Designing a nanobody against beta-1,4-mannanase

Target sequence: GPLGSSACPSGATCGSYTVGGLGSRKQQVRNAGGSSLDLAVAMLETERMDTAYPYGDNKSGDAANFGIFKQNWLMLRSACAQFGGQGAGQYDNGAALNSSLGQDVSCLHQSQSHYGLDAWFAGHRNGASGLSSPNTADIAAYKAAVYWIKAQLDADSANLGNDTRFWVQVPAI

Starting nanobody: EVQLVESGGGLVQAGESLRLSCAASGSTSSIKLMGWYRQPPGKQREGVAAILSDGSTSYAESVKGRFAISKANAKNTVYLQMNSLRPEDTAVYYCKVGTERKPYWGQGTQVTVSS

A model of the two together, with the target as the first chain:
């Protein structure tokens, strides 16, 4: 909501803390075209908005995740033009997003435009099963967490450039 | 609501060029991305090229260096210049515009490249 609410999303725990260097990283994402929504996704997915997590997020094929937003290969090869025509077995090509923030943000925006934002959230959270069953409590909770973080960023422009990380405890699936 | 009209498809020989056009009308201020997809015979639709509102471009690896996407902002029109065409480029080519809410698609234009 418009209040920049201190109350957590319903049924969740949340908070904030300082991550050294995060403000500089937020600015890099913004310079690559990232919106406050995009910052919120990256902030929820990773502590430092980087790709230091295990390769592919320990997944392969269509489930493999790449980039600071942890975009899955199914959606990347379906929606991002640079991966056009590629199959599930070519998922290693998604690693290009790990080394190029520009490509990462571009693919994010292409994917959101391809699916529409609601379906994008469903697929981003749950992959193929989310795209076919988009109205689950888990997807709703993930979306609420992202929008809570976005609200914190929008409520105070200092949060677009400071070292403050906002977090929401969203159950792993 | 956005409406899209594609033009420029046809039959050409391998090595020749075609230029596709797609004009957008309606609620065009909401457009964040314009692009081209294609559906080869018997295959699923695949991305070809995209251009974002800031002018940055993205291409499928199979078309890099041969195809060029551009736009005329005053006309809300996106173009695909297709050079050095190959038989494997044969497909129905679809214009796409992206918004934050949903994509919009054209009806498609056939491109056939004979050997």
């Amino acid at each position: 909501g418009p209040l920049g609410s201190s109350a957590c999303p319903s049924g969740a725990t949340c908070g904030s803390y300082t991550v050294g260097g995060l403000g500089s990283r937020k600015q890099q994402v913004r310079n690559a075209g990232g919106s406050s929504l995009d910052l919120a996704v990256a902030m929820l997915e990773t502590e430092r908005m980087d790709t230091a997590y295990p390769y592919g997020d320990n997944k392969s094929g269509d489930a493999a995740n790449f980039g600071i937003f942890k975009q899955n290969w199914l959606m990347l090869r379906s929606a991002c033009a640079q991966f056009g025509g590629q199959g599930a077995g070519q998922y290693d090509n998604g690693a290009a997003l790990n080394s190029s923030l520009g490509q990462d943000v571009s693919c994010l925006h292409q994917s959101q435009s391809h699916y529409g934002l609601d379906a994008w959230f469903a697929g981003h959270r749950n992959g193929a099963s989310g795209l076919s069953s988009p109205n689950t409590a888990d997807i709703a909770a993930y979306k609420a967490a992202v929008y809570w973080i976005k609200a914190q960023l929008d409520a105070d422009s200092a949060n677009l450039g400071n070292d403050t990380r906002f977090w929401v405890q969203v159950p792993a699936i | 609501e956005v409406q899209l009209v594609e033009s420029g498809g046809g039959l050409v020989q391998a090595g020749e060029s075609l230029r596709l056009s797609c004009a957008a009308s309606g609620s065009t201020s909401s457009i964040k991305l314009m692009g081209w997809y294609r559906q080869p015979p018997g295959k699923q639709r695949e991305g070809v090229a995209a251009i974002l509102s800031d002018g940055s471009t993205s291409y499928a690896e199979s078309v890099k260096g041969r195809f060029a996407i551009s736009k005329a902002n005053a006309k809300n029109t996106v173009y695909l210049q297709m050079n050095s065409l190959r038989p494997e480029d044969t497909a129905v080519y679809y214009c796409k515009v992206g918004t934050e809410r949903k994509p919009y698609w054209g009806q498609g234009t056939q491109v056939t490249v004979s050997s």

The site is a largely helical patch of the enzyme, formed around residues 78–85 and 106–117. In the starting design, binder Leu33, Ala50 and Leu52 rest against the helix bearing target Ser106, His109 and Gln110. Binder Tyr37, Lys96, Pro103 and Trp105 gather around target His114. Numbering runs sequentially along each chain, without an antibody scheme.

All structures and binding outcomes here are computed predictions, not measurements. Each round mutates the working design, meaning the best nanobody so far.

Round 1. Once R101E is introduced, binding is expected to increase greatly over the starting design. In CDR3, Arg101 only grazes target Gly116 and Leu117, and glutamate does the same while also brushing Tyr115. Elsewhere, binder Tyr37 gains a hydrogen bond to the backbone of target Ser78, and binder Leu52 leaves target Ser106. These contacts do not clearly explain so large a gain from reversing a charge. Glu101 is carried forward.

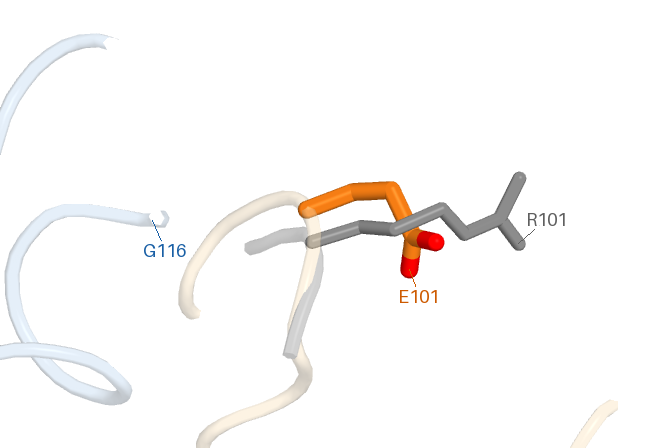
R101E beside target Gly116, with the old side chain gray, the new one orange and target residues blue. The close-ups each come from a single predicted structure, whose polar contacts are dashed; a bond that most other predictions lack is treated as absent in the text.

Round 2. The interaction made by the P103A variant is predicted to lose much strength against the working design. Pro103 in CDR3 lies against target His114, whereas the alanine variant cannot be placed reliably on the target. Proline restrains the backbone, so it may shape the loop as well as touch the histidine. Pro103 stays.

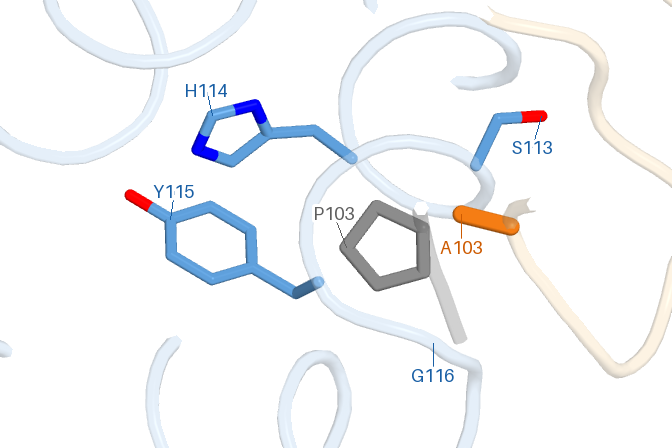
P103A with target Ser113, His114, Tyr115 and Gly116.

Round 3. Judged against the working design, G98A confers sharply diminished predicted binding. Gly98 in CDR3 makes only glancing contact with target Ser113, yet adding a methyl group leaves no trustworthy model of the complex. There may be no room for a side chain, or the loop may need a backbone conformation that glycine adopts most easily. Gly98 stays.

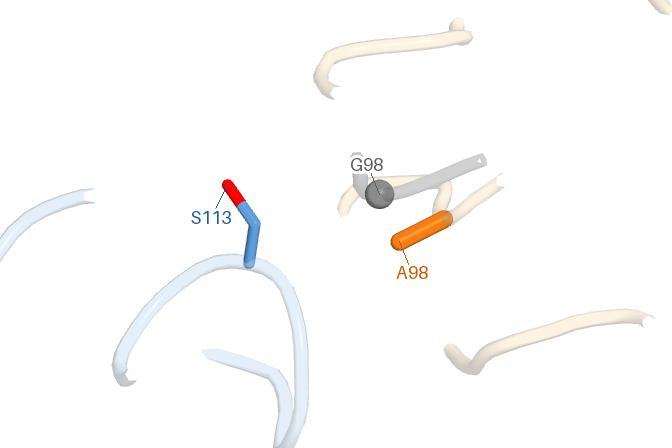
G98A beside target Ser113.

Round 4. With G98E in place, the target is predicted to be engaged far worse than by the working design. The light touch on target Ser113 again gives way to an uncertain placement. Since both a small neutral residue and a long charged one fare badly, the likely problem is losing glycine itself. The mutation is dropped.

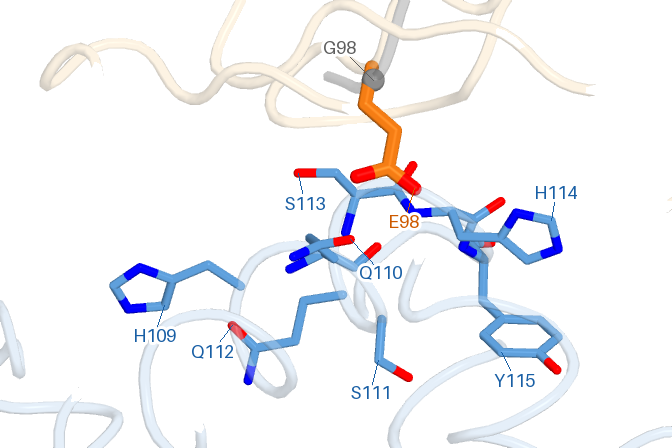
G98E laid onto the earlier design's pose, with target His109 through Tyr115.

Round 5. For S58I, the computed result is much weaker binding. Ser58 in CDR2 hydrogen-bonds to the backbone of target Gln82, and the isoleucine variant finds no dependable binding position. Isoleucine is bulkier and has no hydroxyl, so it probably suits this polar contact poorly. Ser58 stays.

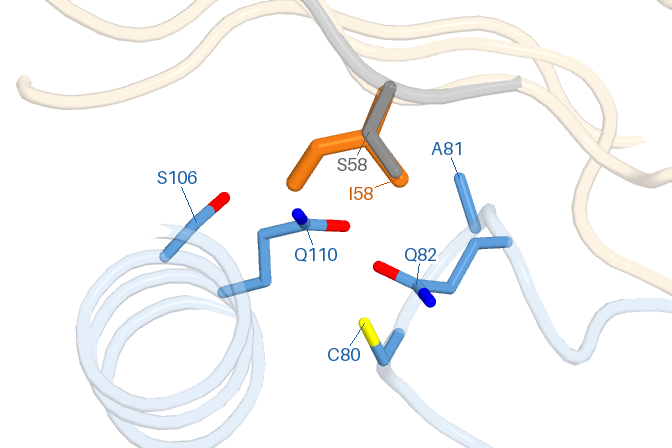
S58I laid onto the earlier design's pose, near target Ala81, Gln82 and Gln110.

Round 6. Once S58D and K102Y are made together, binding is expected to fall steeply. The original Ser58 bonds to target Gln82, while Lys102 in CDR3 skims target Ser113 and Gly116. The variant has no reliable orientation. Aspartate normally cannot donate a hydrogen bond as serine can, which may matter, but the two effects cannot be separated. Neither mutation is kept.

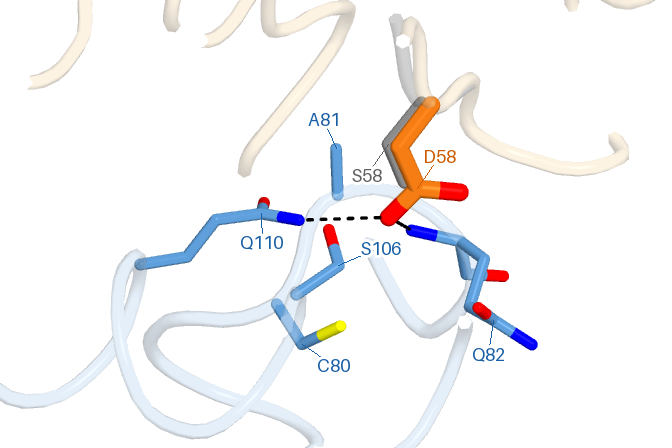
S58D near target Ala81, Gln82 and Gln110.

Round 7. The variant carrying S58M and E100W is predicted to lose a great deal of strength. In the working design, Glu100 in CDR3 rests on target Leu117, and their backbones share a hydrogen bond. Neither this nor the Ser58 bond can be followed in the variant, whose placement is uncertain. Replacing Ser58 could alone account for the loss, so we learn little about tryptophan. Both are discarded.

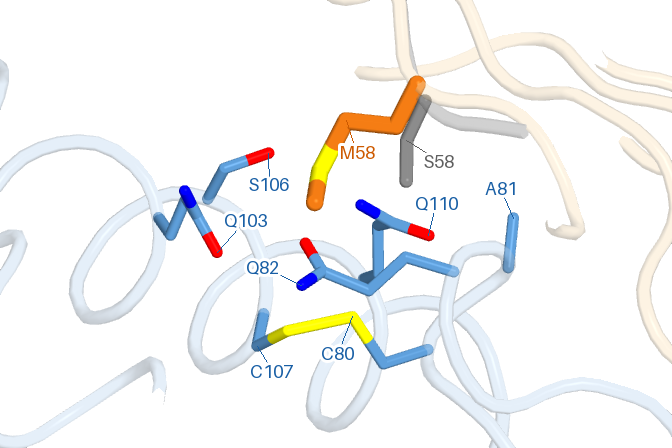
S58M near target Gln82, Ser106 and Gln110.

Round 8. Compared with the working design, Y59I with T99V confers greatly diminished predicted binding. Position 59 in CDR2 only brushes target Ala81 and Gln82 with either residue. Thr99 in CDR3 grazes target Gln112, Ser113 and Gly116, while valine holds no consistent contact. Binder Tyr37 loses its bond to target Ser78, although binder Ser58 gains one to target Gln110 and binder Glu101 settles on target Leu117. The effect may be indirect and cannot be assigned to either mutation. Both are dropped.

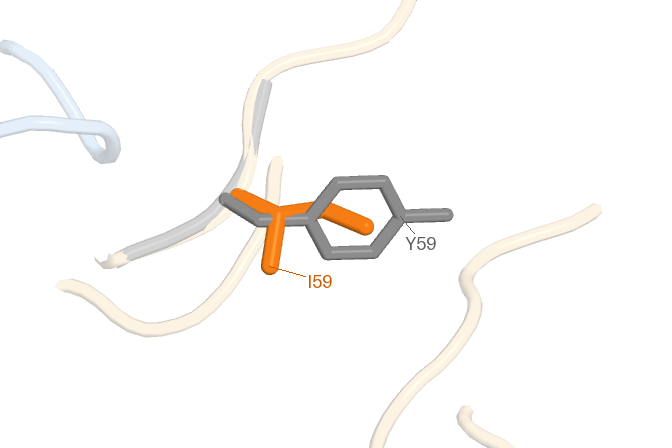
Y59I, with no target residue close enough to be drawn.

Round 9. With E100Y in place, the target is predicted to be engaged far better. Tyrosine preserves glutamate's backbone bond and packing with target Leu117, and adds packing against target Gln112. Its broad aromatic ring plausibly covers the leucine and glutamine side chains better than a charged carboxylate can. Tyr100 joins Glu101 in the working design.

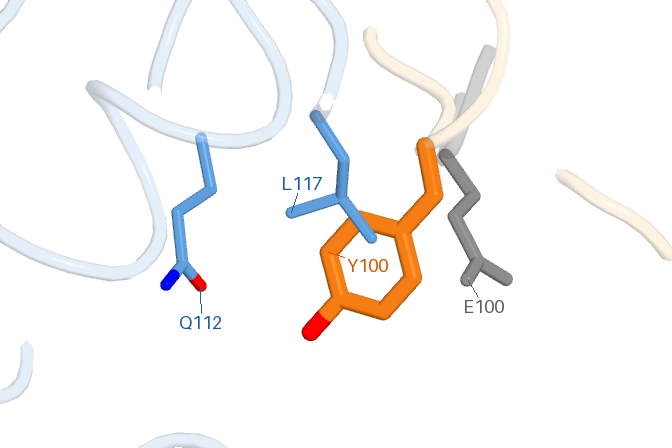
E100Y with target Gln112 and Leu117.

Round 10. Computed binding for K32I is essentially unaltered. Lys32 in CDR1 just reaches target Ser113, and isoleucine sits more fully against it. An added contact need not bring a predicted benefit, and the working design is unchanged.

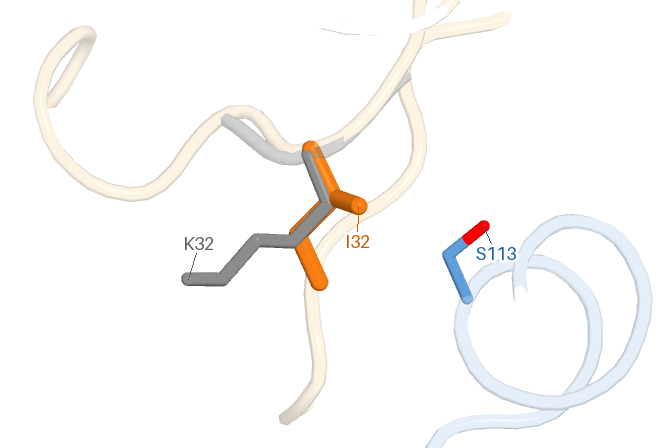
K32I beside target Ser113.

Round 11. Once S30G is introduced, binding is expected to stay about level. Neither serine nor glycine at this CDR1 position touches the target consistently, so there is probably little to gain or lose. Ser30 stays.

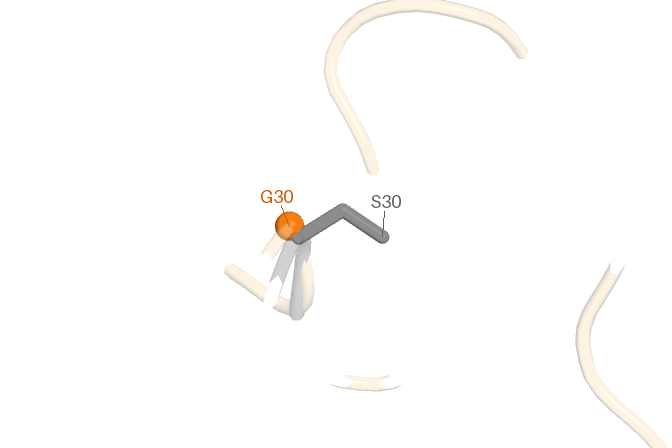
S30G, with no target residue close enough to be drawn.

Round 12. The S56T variant is predicted to keep roughly the strength of the working design. Ser56 in CDR2 has no lasting contact, and the slightly larger threonine merely brushes target Ser106, apparently too lightly to matter. Ser56 stays.

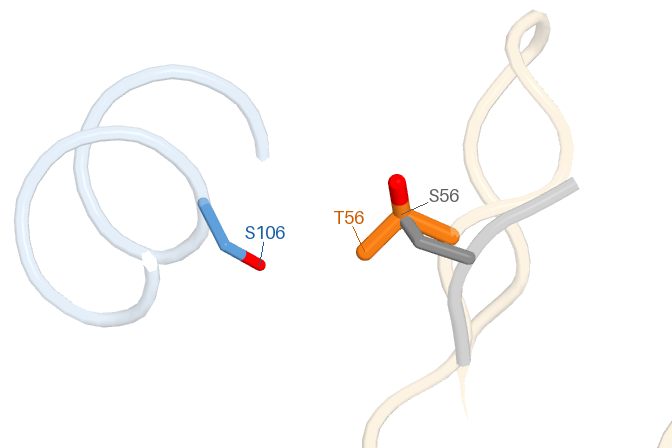
S56T beside target Ser106.

Round 13. Judged against the working design, K32I with L33V confers improved predicted binding. Ile32 again lies against target Ser113, and the shorter Val33 retains leucine's contact with target Gln110. Binder Leu52 regains target Ser106, while binder Lys96 loses a hydrogen bond to target His114. Because K32I alone is neutral, the gain points to L33V or to the combination. A smaller residue may let CDR1 and CDR2 settle closer to the helix. Both mutations are carried forward.

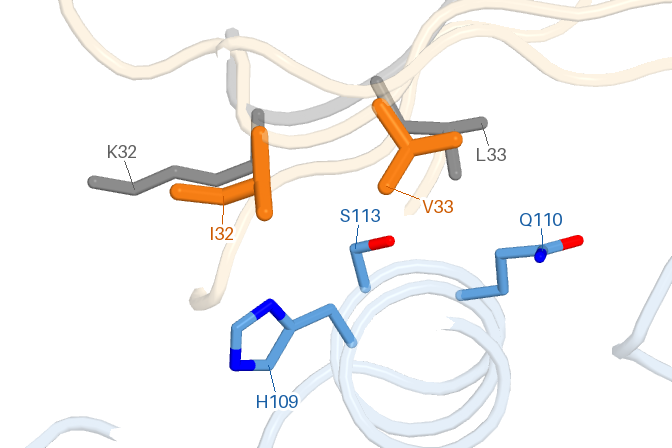
L33V and K32I with target His109, Gln110 and Ser113.

Round 14. With L52G and P103A in place, the target is predicted to be engaged less well. Leu52 in CDR2 covers target Ser106 and Gln110, but glycine only grazes Ser106. Ala103 trades proline's packing on target His114 for a backbone bond with target Ser113. The nanobody shifts: its Ile32 leaves target Ser113 and hydrogen-bonds to target His109, which Ile32 and Val33 both now rest against. Binder Tyr37 loses its bonds to target Ser78 and His114. The new contacts apparently do not compensate, and both mutations are dropped.

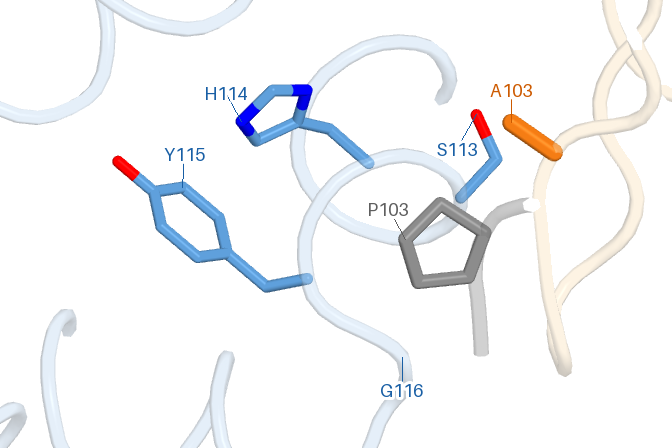
P103A with target Ser113, His114, Tyr115 and Gly116.

Round 15. For L52N with P103E, the computed result is much weaker binding. Asn52 keeps target Ser106 but loses Gln110, and Glu103 still lies against target His114. Binder Ile32 leaves target Ser113 and, with Val33, meets target His109, while binder Asp54 reaches target Ala32. Binder Tyr37 again loses its bonds to target Ser78 and His114. Touching His114 from position 103 thus seems insufficient, although either mutation could cause the decline. Neither is kept.

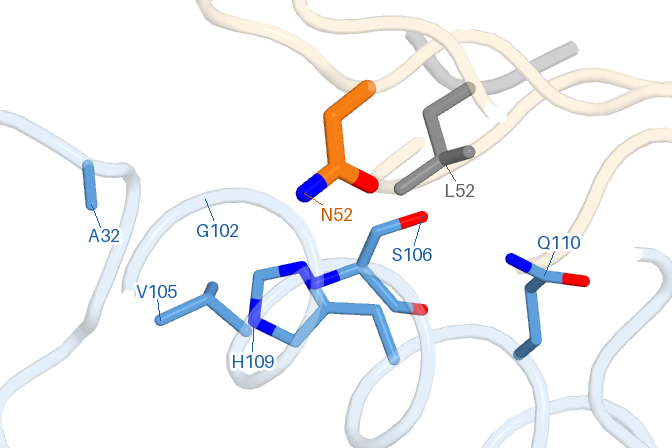
L52N near target Ser106, His109 and Gln110.

The best design overall comes from round 13 and carries K32I, L33V, E100Y and R101E. Its interface is modelled with confidence, and it is predicted to bind far better than the starting nanobody.

Final sequence: EVQLVESGGGLVQAGESLRLSCAASGSTSSIIVMGWYRQPPGKQREGVAAILSDGSTSYAESVKGRFAISKANAKNTVYLQMNSLRPEDTAVYYCKVGTYEKPYWGQGTQVTVSS

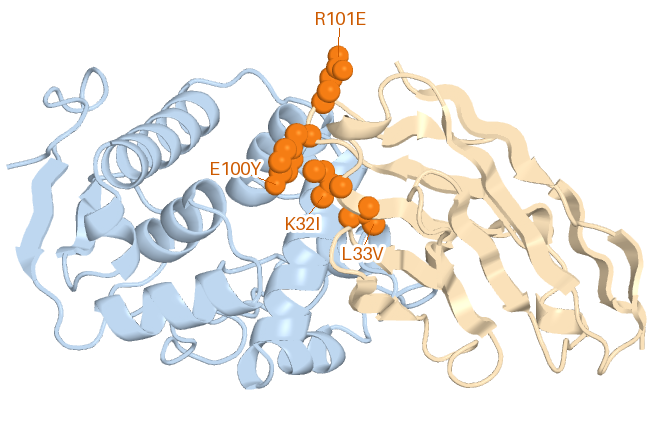
The whole final complex, with the target pale blue, the binder pale orange and the side chains that differ from the start as orange spheres.

The predictions favor a binder that surrounds target His114 with the rings of Tyr37, Pro103 and Trp105, with Tyr37 also hydrogen-bonding to that histidine and the target Ser78 backbone. They favor modest aliphatic side chains along target Ser106, Gln110 and Ser113, supplied by binder Ile32, Val33, Ala50 and Leu52. In CDR3, they prefer tyrosine at 100, covering target Gln112 and Leu117, and glutamate over arginine at 101. Binder Ser58 and Ala60 hold the backbone of target Gln82 and Ala81, respectively.

The predictions argue against a side chain at binder position 98, loss of the small hydroxyl residue at 58, and replacement of Pro103. Changes at binder positions 52, 59, 99 and 102 fare poorly too, but only ever appear in pairs. Conservative changes at 30 and 56 make little predicted difference.